Our target was a RelE/ParE-family toxin from *Bacteroides*, the toxin half of a type II toxin-antitoxin system, and its sequence, which may be one domain of the protein, reads: MGIIWDYEALDDLEDILCYIEVQFSMKEARLFRQQIVHVTRNLCEFPFLGKVEPLLEDFKEMELRSIPVDRLCKLIYAVMNDNVFIIALWDTRRNPKTLEQESKGRLR
Against it we set a minibinder of 79 residues, and the design we started from reads: MKTLKEEAAELFDKYINLYVRYILEYDVSKELRKEYRSLKNEFRDLLKSSDPSPASLKTAISSLKFAIERIKEEIKEQQ

The site on the target is mostly helical. It runs from a short strand, I3 to W5, through a helix carrying Y7, L10, D11, L13, E14 and E21, to a second helical stretch with R30, R33, I36, V37 and R41. So it offers greasy patches, a run of acids and a cluster of arginines.

The starting binder met it with two helices and the loop between them. On helix 1, F12 and I16 touched the target's Y7, Y19 and V20 reached L10, and I23 and L24 covered L13, with L24 also meeting I36 and V37. In the loop, the binder's D27 paired with the target's R30 and R33. On helix 2, the binder's R33, R37 and K40 faced the acids D11, E14 and D15.

Every effect I describe rests on how a structure prediction model scored the interface; the structures are computed too, and nothing here was measured.

The first round made one substitution, F12I, in helix 1, and computed binding stayed level. F12 had rested against the target's Y7, and I12 made no steady contact at all. Meanwhile the binder's F43 picked up Y7, which may be why the loss cost so little. The starting design remained the baseline.

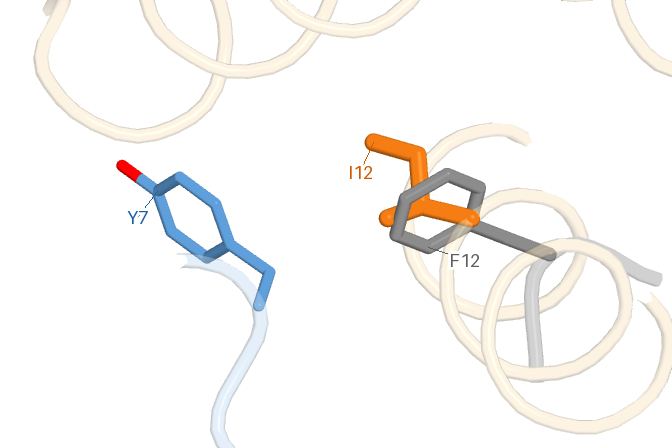
F12I in helix 1, with the old side chain in gray, the new one in orange and the target's Y7 in blue. Dashes in these pictures mark polar contacts in a single prediction; the description keeps to bonds found in a majority of the models.

Next came L24V, near the end of helix 1, and predicted affinity fell. L24 had sat among the target's L13, I36 and V37. With valine there, the model no longer placed the binder reliably, so its new contacts can't be read. Valine is smaller than leucine, and probably filled that greasy patch less well. The baseline stood.

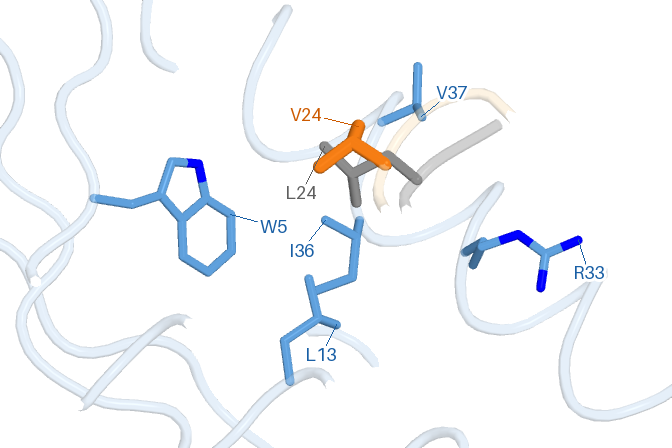
L24V beside the target's W5, L13, R33, I36 and V37.

The third round combined L24D, Y36F, K40V and K48R, and computed binding went down a long way. L24 had its greasy patch, Y36 lay against L10 and E14, K40 touched Y7 and paired with D11, and K48 had no steady contact. All of that became unreadable once the predicted placement was lost. A charged aspartate in a greasy patch is a likely part of the trouble, but four changes came at once and no single one can be blamed. We kept the baseline.

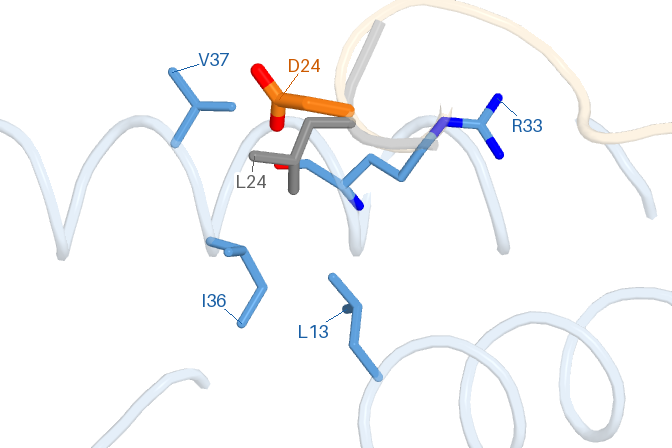
L24D, laid onto the earlier design's pose, near the target's L13, R33, I36 and V37.

Then we had L24N, D27R, R33H and R37I together, and again the predicted affinity dropped sharply. The binder's D27 had paired with the target's R30 and R33, while the binder's own R33 and R37 had paired with acids, E14 and D15 for both and D11 for R37 as well. D27R put a positive charge opposite positive charges, which probably hurt, though its share can't be separated from the rest. No dependable placement came back, and the baseline was unchanged.

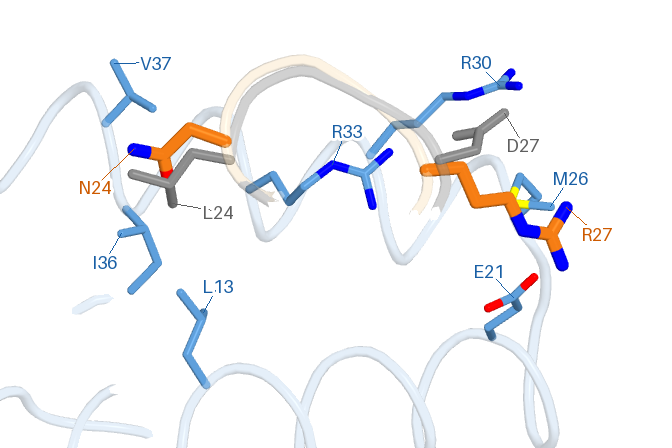
L24N and D27R, laid onto the earlier design's pose, near the target's L13, E21, M26, R30, R33, I36 and V37.

Round five was a single substitution in helix 1, N17Q, and computed binding went up. N17 had made no steady contact. Q17 lay against the target's I4 and W5, and its side chain hydrogen-bonded to the backbone of W5. Glutamine has the same amide as asparagine on a longer chain, and that extra reach plausibly made the difference. N17Q went into the baseline.

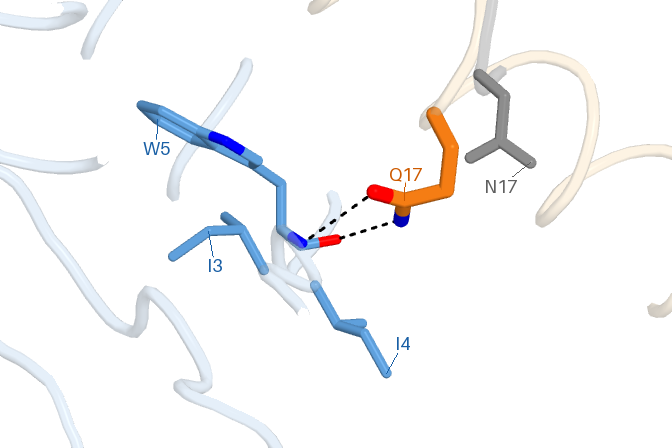
N17Q next to the target's strand residues I3, I4 and W5.

On that new baseline we tried I16Y, Q17N, Y19N and R37Y, and the predicted affinity fell heavily. The set undid the glutamine just gained, replaced I16 where it met Y7 and L10, removed Y19 from L10 and E14, and took away the positive charge that R37 held toward E14. The binder had no trustworthy placement afterward, so we can't say which loss mattered most. The baseline stayed put.

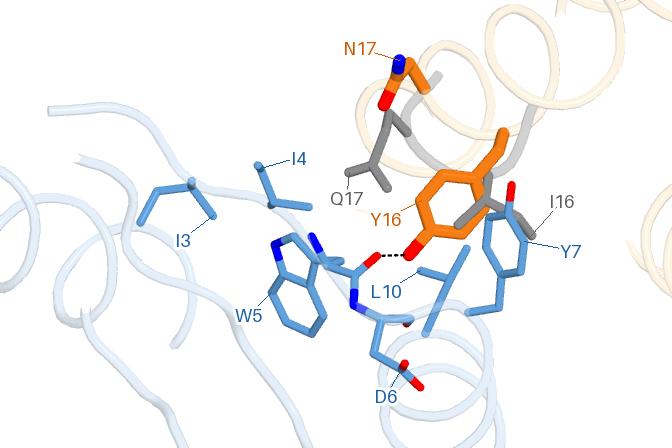
I16Y and Q17N near the target's I3, I4, W5, D6, Y7 and L10.

The following round brought F12L, I16V, Q17T and L24A, all in helix 1, and computed binding went down by a large margin. Three of the four side chains became smaller: I16 at Y7 and L10, Q17 at the strand, and L24, which by now touched the target's R33 as well as L13, I36 and V37. Lost bulk along this face is a reasonable suspect, but the model gave no firm placement to check it against. Nothing was carried forward.

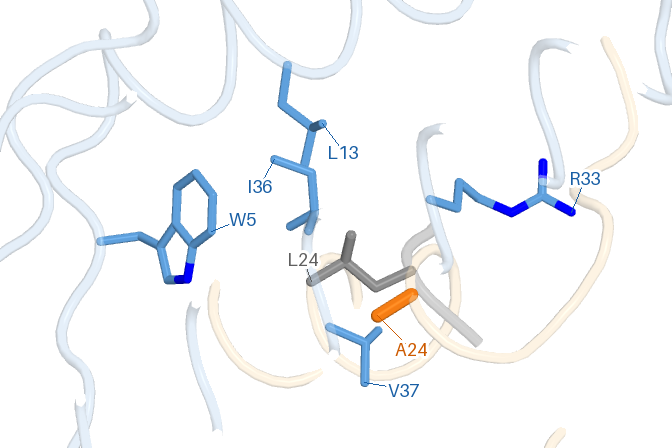
L24A near the target's W5, L13, R33, I36 and V37.

Would a larger side chain at 24 do better? L24F, made together with R37K, cut the predicted affinity severely. Phenylalanine is greasy but bulkier than leucine, and may not have fitted the same patch. R37K kept the positive charge that had paired with E14, yet its own effect is hidden inside the pair. With the placement uncertain, the baseline held.

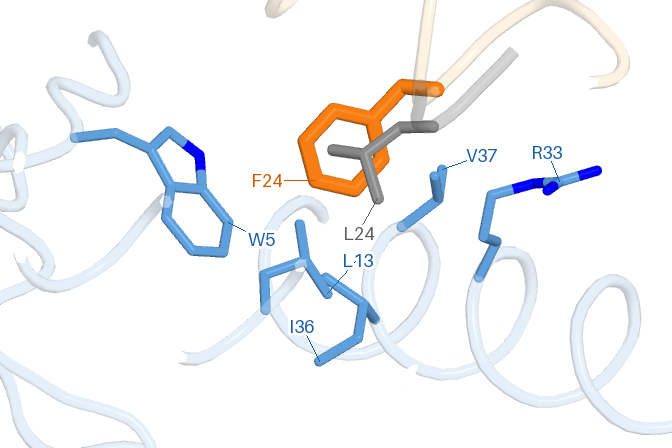
L24F near the target's W5, L13, R33, I36 and V37.

Round nine isolated position 16 with I16L, and computed binding went down. What makes this one interesting is that the listed contacts didn't change: isoleucine and leucine both rested against the target's Y7 and L10. The two side chains are the same size but branch differently, so the shape of the fit may matter, although the contacts themselves don't show it. I16 stayed in the baseline.

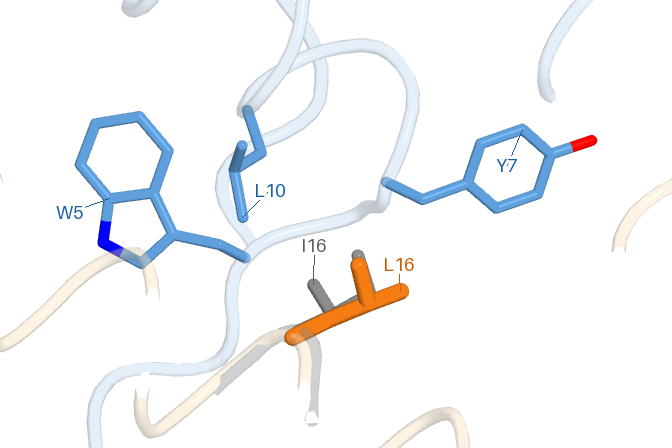
I16L against the target's W5, Y7 and L10.

R44Y, in helix 2, came next, and the predicted affinity hardly moved. R44 had only brushed the target's Y7, whereas Y44 settled firmly against it. At the same time K40 let go of Y7, so one contact seems to have been traded for another. The baseline kept its arginine.

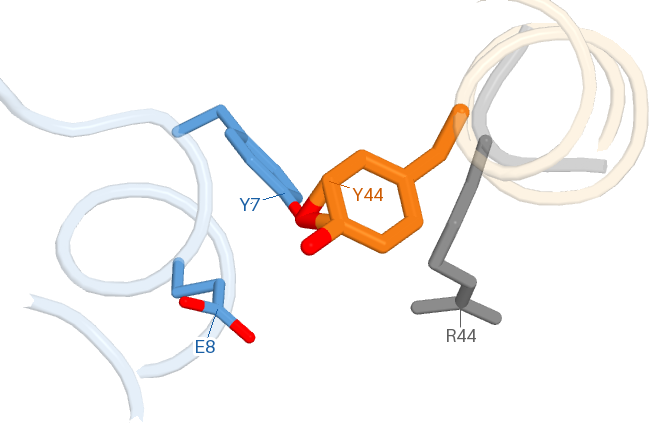
R44Y near the target's Y7 and E8.

We then changed four positions, with Q17L, Y19E, Y26K and D27F, and computed binding collapsed. Q17L gave up the amide that had bonded to W5, and D27F removed the negative charge facing the target's R30 and R33. Y19E set an acid near the target's E14, where like charges would be expected to repel. Any of these could have hurt; the round can't rank them, and no confident placement survived. We went back to the baseline.

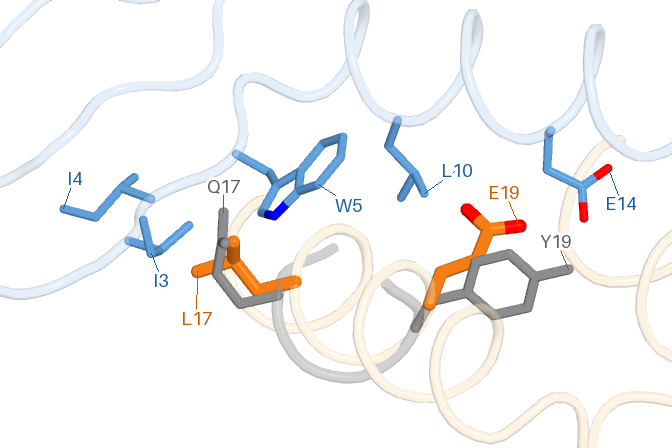
Q17L and Y19E, laid onto the earlier design's pose, near the target's I3, I4, W5, L10 and E14.

I16L returned, this time with R33K in helix 2, and predicted affinity fell. L16 again held the same contacts with Y7 and L10. The binder's R33 had touched E14 and C18 and paired with E14 and E21, while K33 kept only a faint contact with E14. Since I16L alone had already been unfavorable, this round doesn't tell us what R33K did by itself. The baseline was untouched.

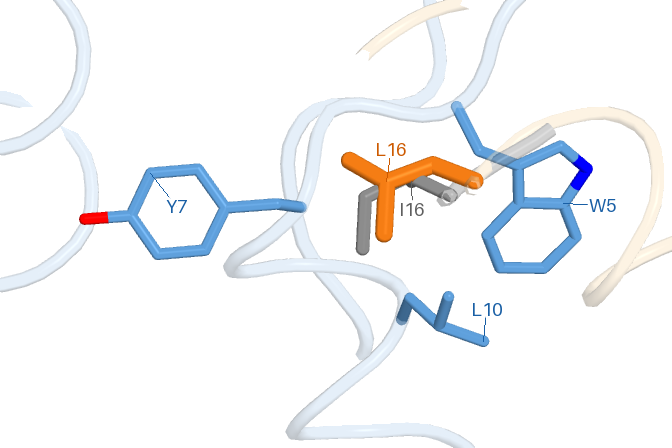
I16L, from the round that also carried R33K, near the target's W5, Y7 and L10.

L24V also came back, now alone on the baseline with Q17, and it lowered computed binding greatly. This time the contacts could be read. L24 had touched L13, R33, I36 and V37 of the target; V24 kept only V37. That fits the idea that valine is too small to cover the patch. K40 lost its contact with Y7 too. Leucine stayed.

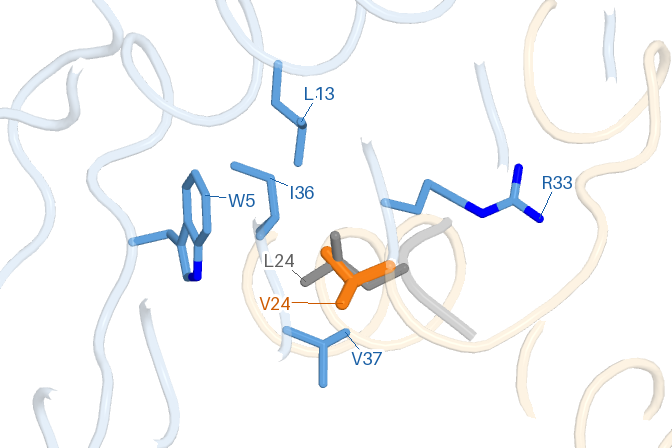
L24V on the baseline carrying Q17, near the target's W5, L13, R33, I36 and V37.

Round fourteen grouped R21Y, Y26W, N41D and R44Y, and predicted affinity rose. Y44 settled on the target's Y7 and K40 left it, just as when R44Y was tried alone. That single change had made no real difference, so the gain needed something more from the set. The contacts don't say what: positions 21 and 41 showed no steady contact before or after, and residue 26 kept its backbone hydrogen bond to the target's R33. All four substitutions joined the baseline.

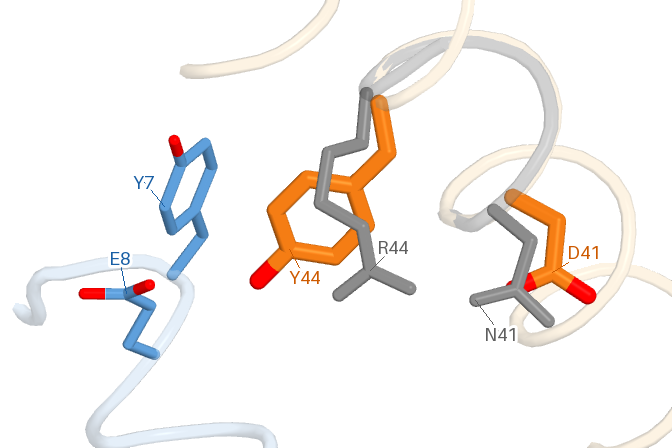
R44Y and N41D in helix 2, near the target's Y7 and E8.

Next, Q17N and W26F went in together, and computed binding dropped. N17 lost I4, W5 and the bond to the W5 backbone, mirroring what N17Q had gained. In the loop, F26 no longer made the backbone hydrogen bond to the target's R33 and only grazed it. Y19 gained a contact with E14, evidently not enough to compensate. The shorter amide probably contributed, but the two effects remain tied together. The baseline kept Q17 and W26.

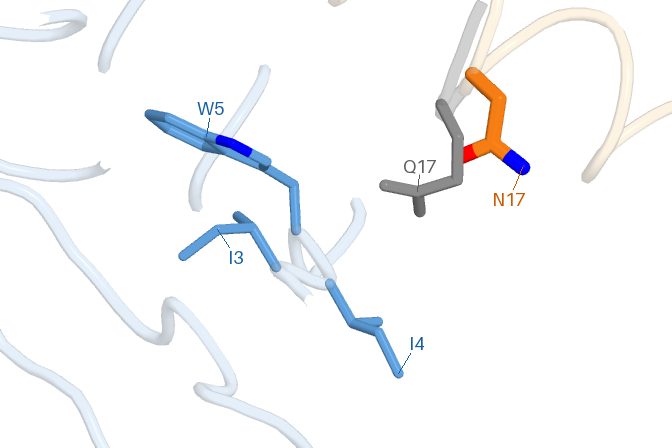
Q17N near the target's I3, I4 and W5.

Then K40L and Y44I, both in helix 2, raised the predicted affinity. K40 had paired with D11, and L40 gave that up to lie against the target's Y7, where I44 also sat in place of Y44. Two greasy side chains on an aromatic ring make a plausible source of the gain. Other contacts shifted as well: E25 paired with the target's R41 and I16 reached W5, while D27 lost M26. Both substitutions became part of the baseline.

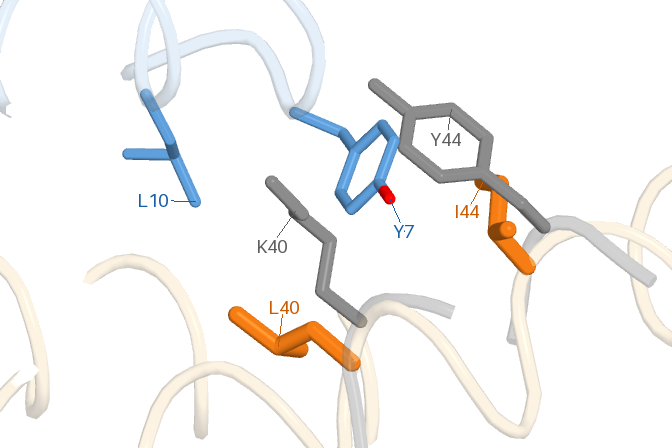
K40L and Y44I at the target's Y7 and L10, with the old binder laid onto the new pose.

After that we tried Q17D, R37H, D41M and K48D, and computed binding went down. D17 lost the strand contacts. H37 swapped a salt bridge with D11 for a hydrogen bond to it, M41 gave up a hydrogen bond to Y7, and D48 could no longer pair with E8. Turning lysine into aspartate opposite an acid is unlikely to help, but the four effects can't be pulled apart. The baseline carried on.

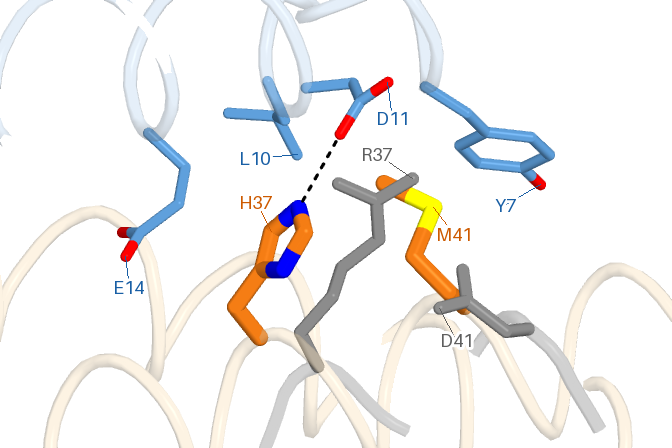
R37H and D41M near the target's Y7, L10, D11 and E14.

K30R, at the start of helix 2, left predicted affinity about where it was. K30 had touched the target's C18. R30 did the same and added a salt bridge with E21, a contact that looks useful on paper but brought no visible benefit. Lysine stayed in the baseline.

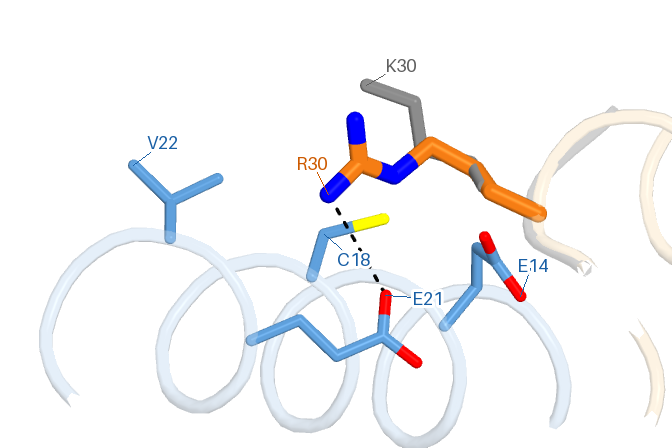
K30R near the target's E14, C18, E21 and V22.

Y19I, in the middle of helix 1, was next, and computed binding went up. Both side chains lay against the target's L10, and isoleucine, being wholly nonpolar, may simply suit that leucine better. Around it, V20 regained L10, I23 formed a backbone hydrogen bond to the target's R33, and R37 paired with E14. K30 lost C18, without undoing the gain. Y19I was carried forward.

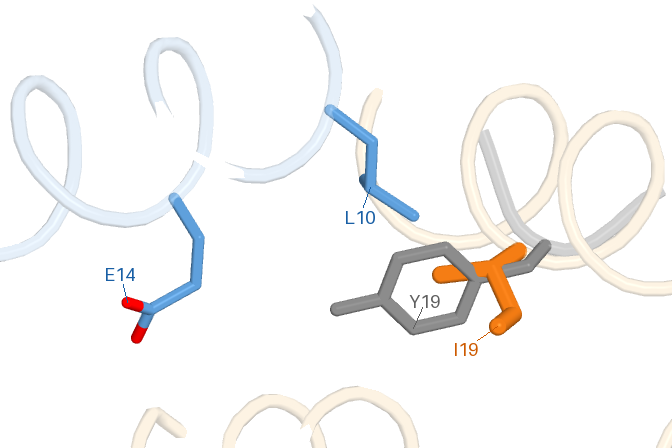
Y19I near the target's L10 and E14.

That baseline was the best design of the run, with computed binding far above where we began: MKTLKEEAAELFDKYIQLIVYYILEWDVSKELRKEYRSLLDEFIDLLKSSDPSPASLKTAISSLKFAIERIKEEIKEQQ

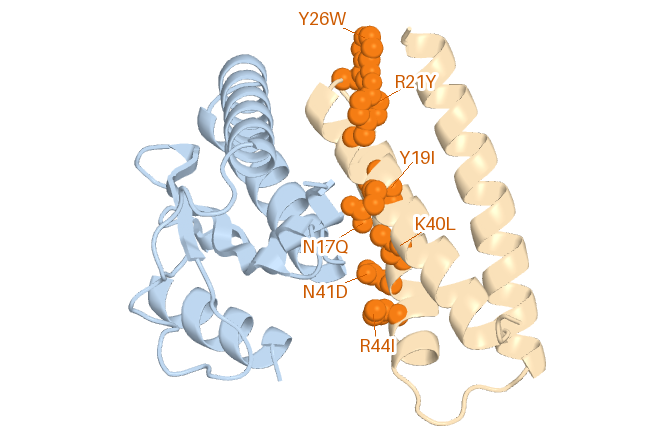
The whole complex, target in pale blue and binder in pale orange, with the side chains that differ from the start as orange spheres.

So what does this target want from a binder? The predictions favor a greasy face along helix 1. Position 24 is the most clearly tested: leucine, over the target's L13, I36 and V37, was preferred both times valine was tried alone, and the sets containing alanine, phenylalanine, asparagine or aspartate all did badly. At 16, isoleucine is expected to beat leucine, for reasons the contacts don't reveal. At 19, isoleucine against L10 was favored over tyrosine. Position 12 looks more forgiving, since F12I alone changed little.

Position 17 wants glutamine, long enough to reach the strand and bond to the W5 backbone. Asparagine was the weaker choice in the direct comparison, and every set that replaced the glutamine lost ground.

On helix 2, leucine at 40 and isoleucine at 44 were favored as a pair against Y7, though we never saw them separately.

Around that core, charges should oppose the target's. An acid at 27 suits R30 and R33, and bases at 33, 37 and 48 suit the acids. The sets that disturbed these positions lost predicted affinity, but always with other changes present, so treat that as guidance. An added salt bridge is no guarantee either, as K30R showed. D41 deserves some caution: it bonds to Y7 but sits close to D11, which has the same charge.

What to avoid, then, is polar, undersized or oversized side chains at 24, a shortened amide at 17, and like charges face to face.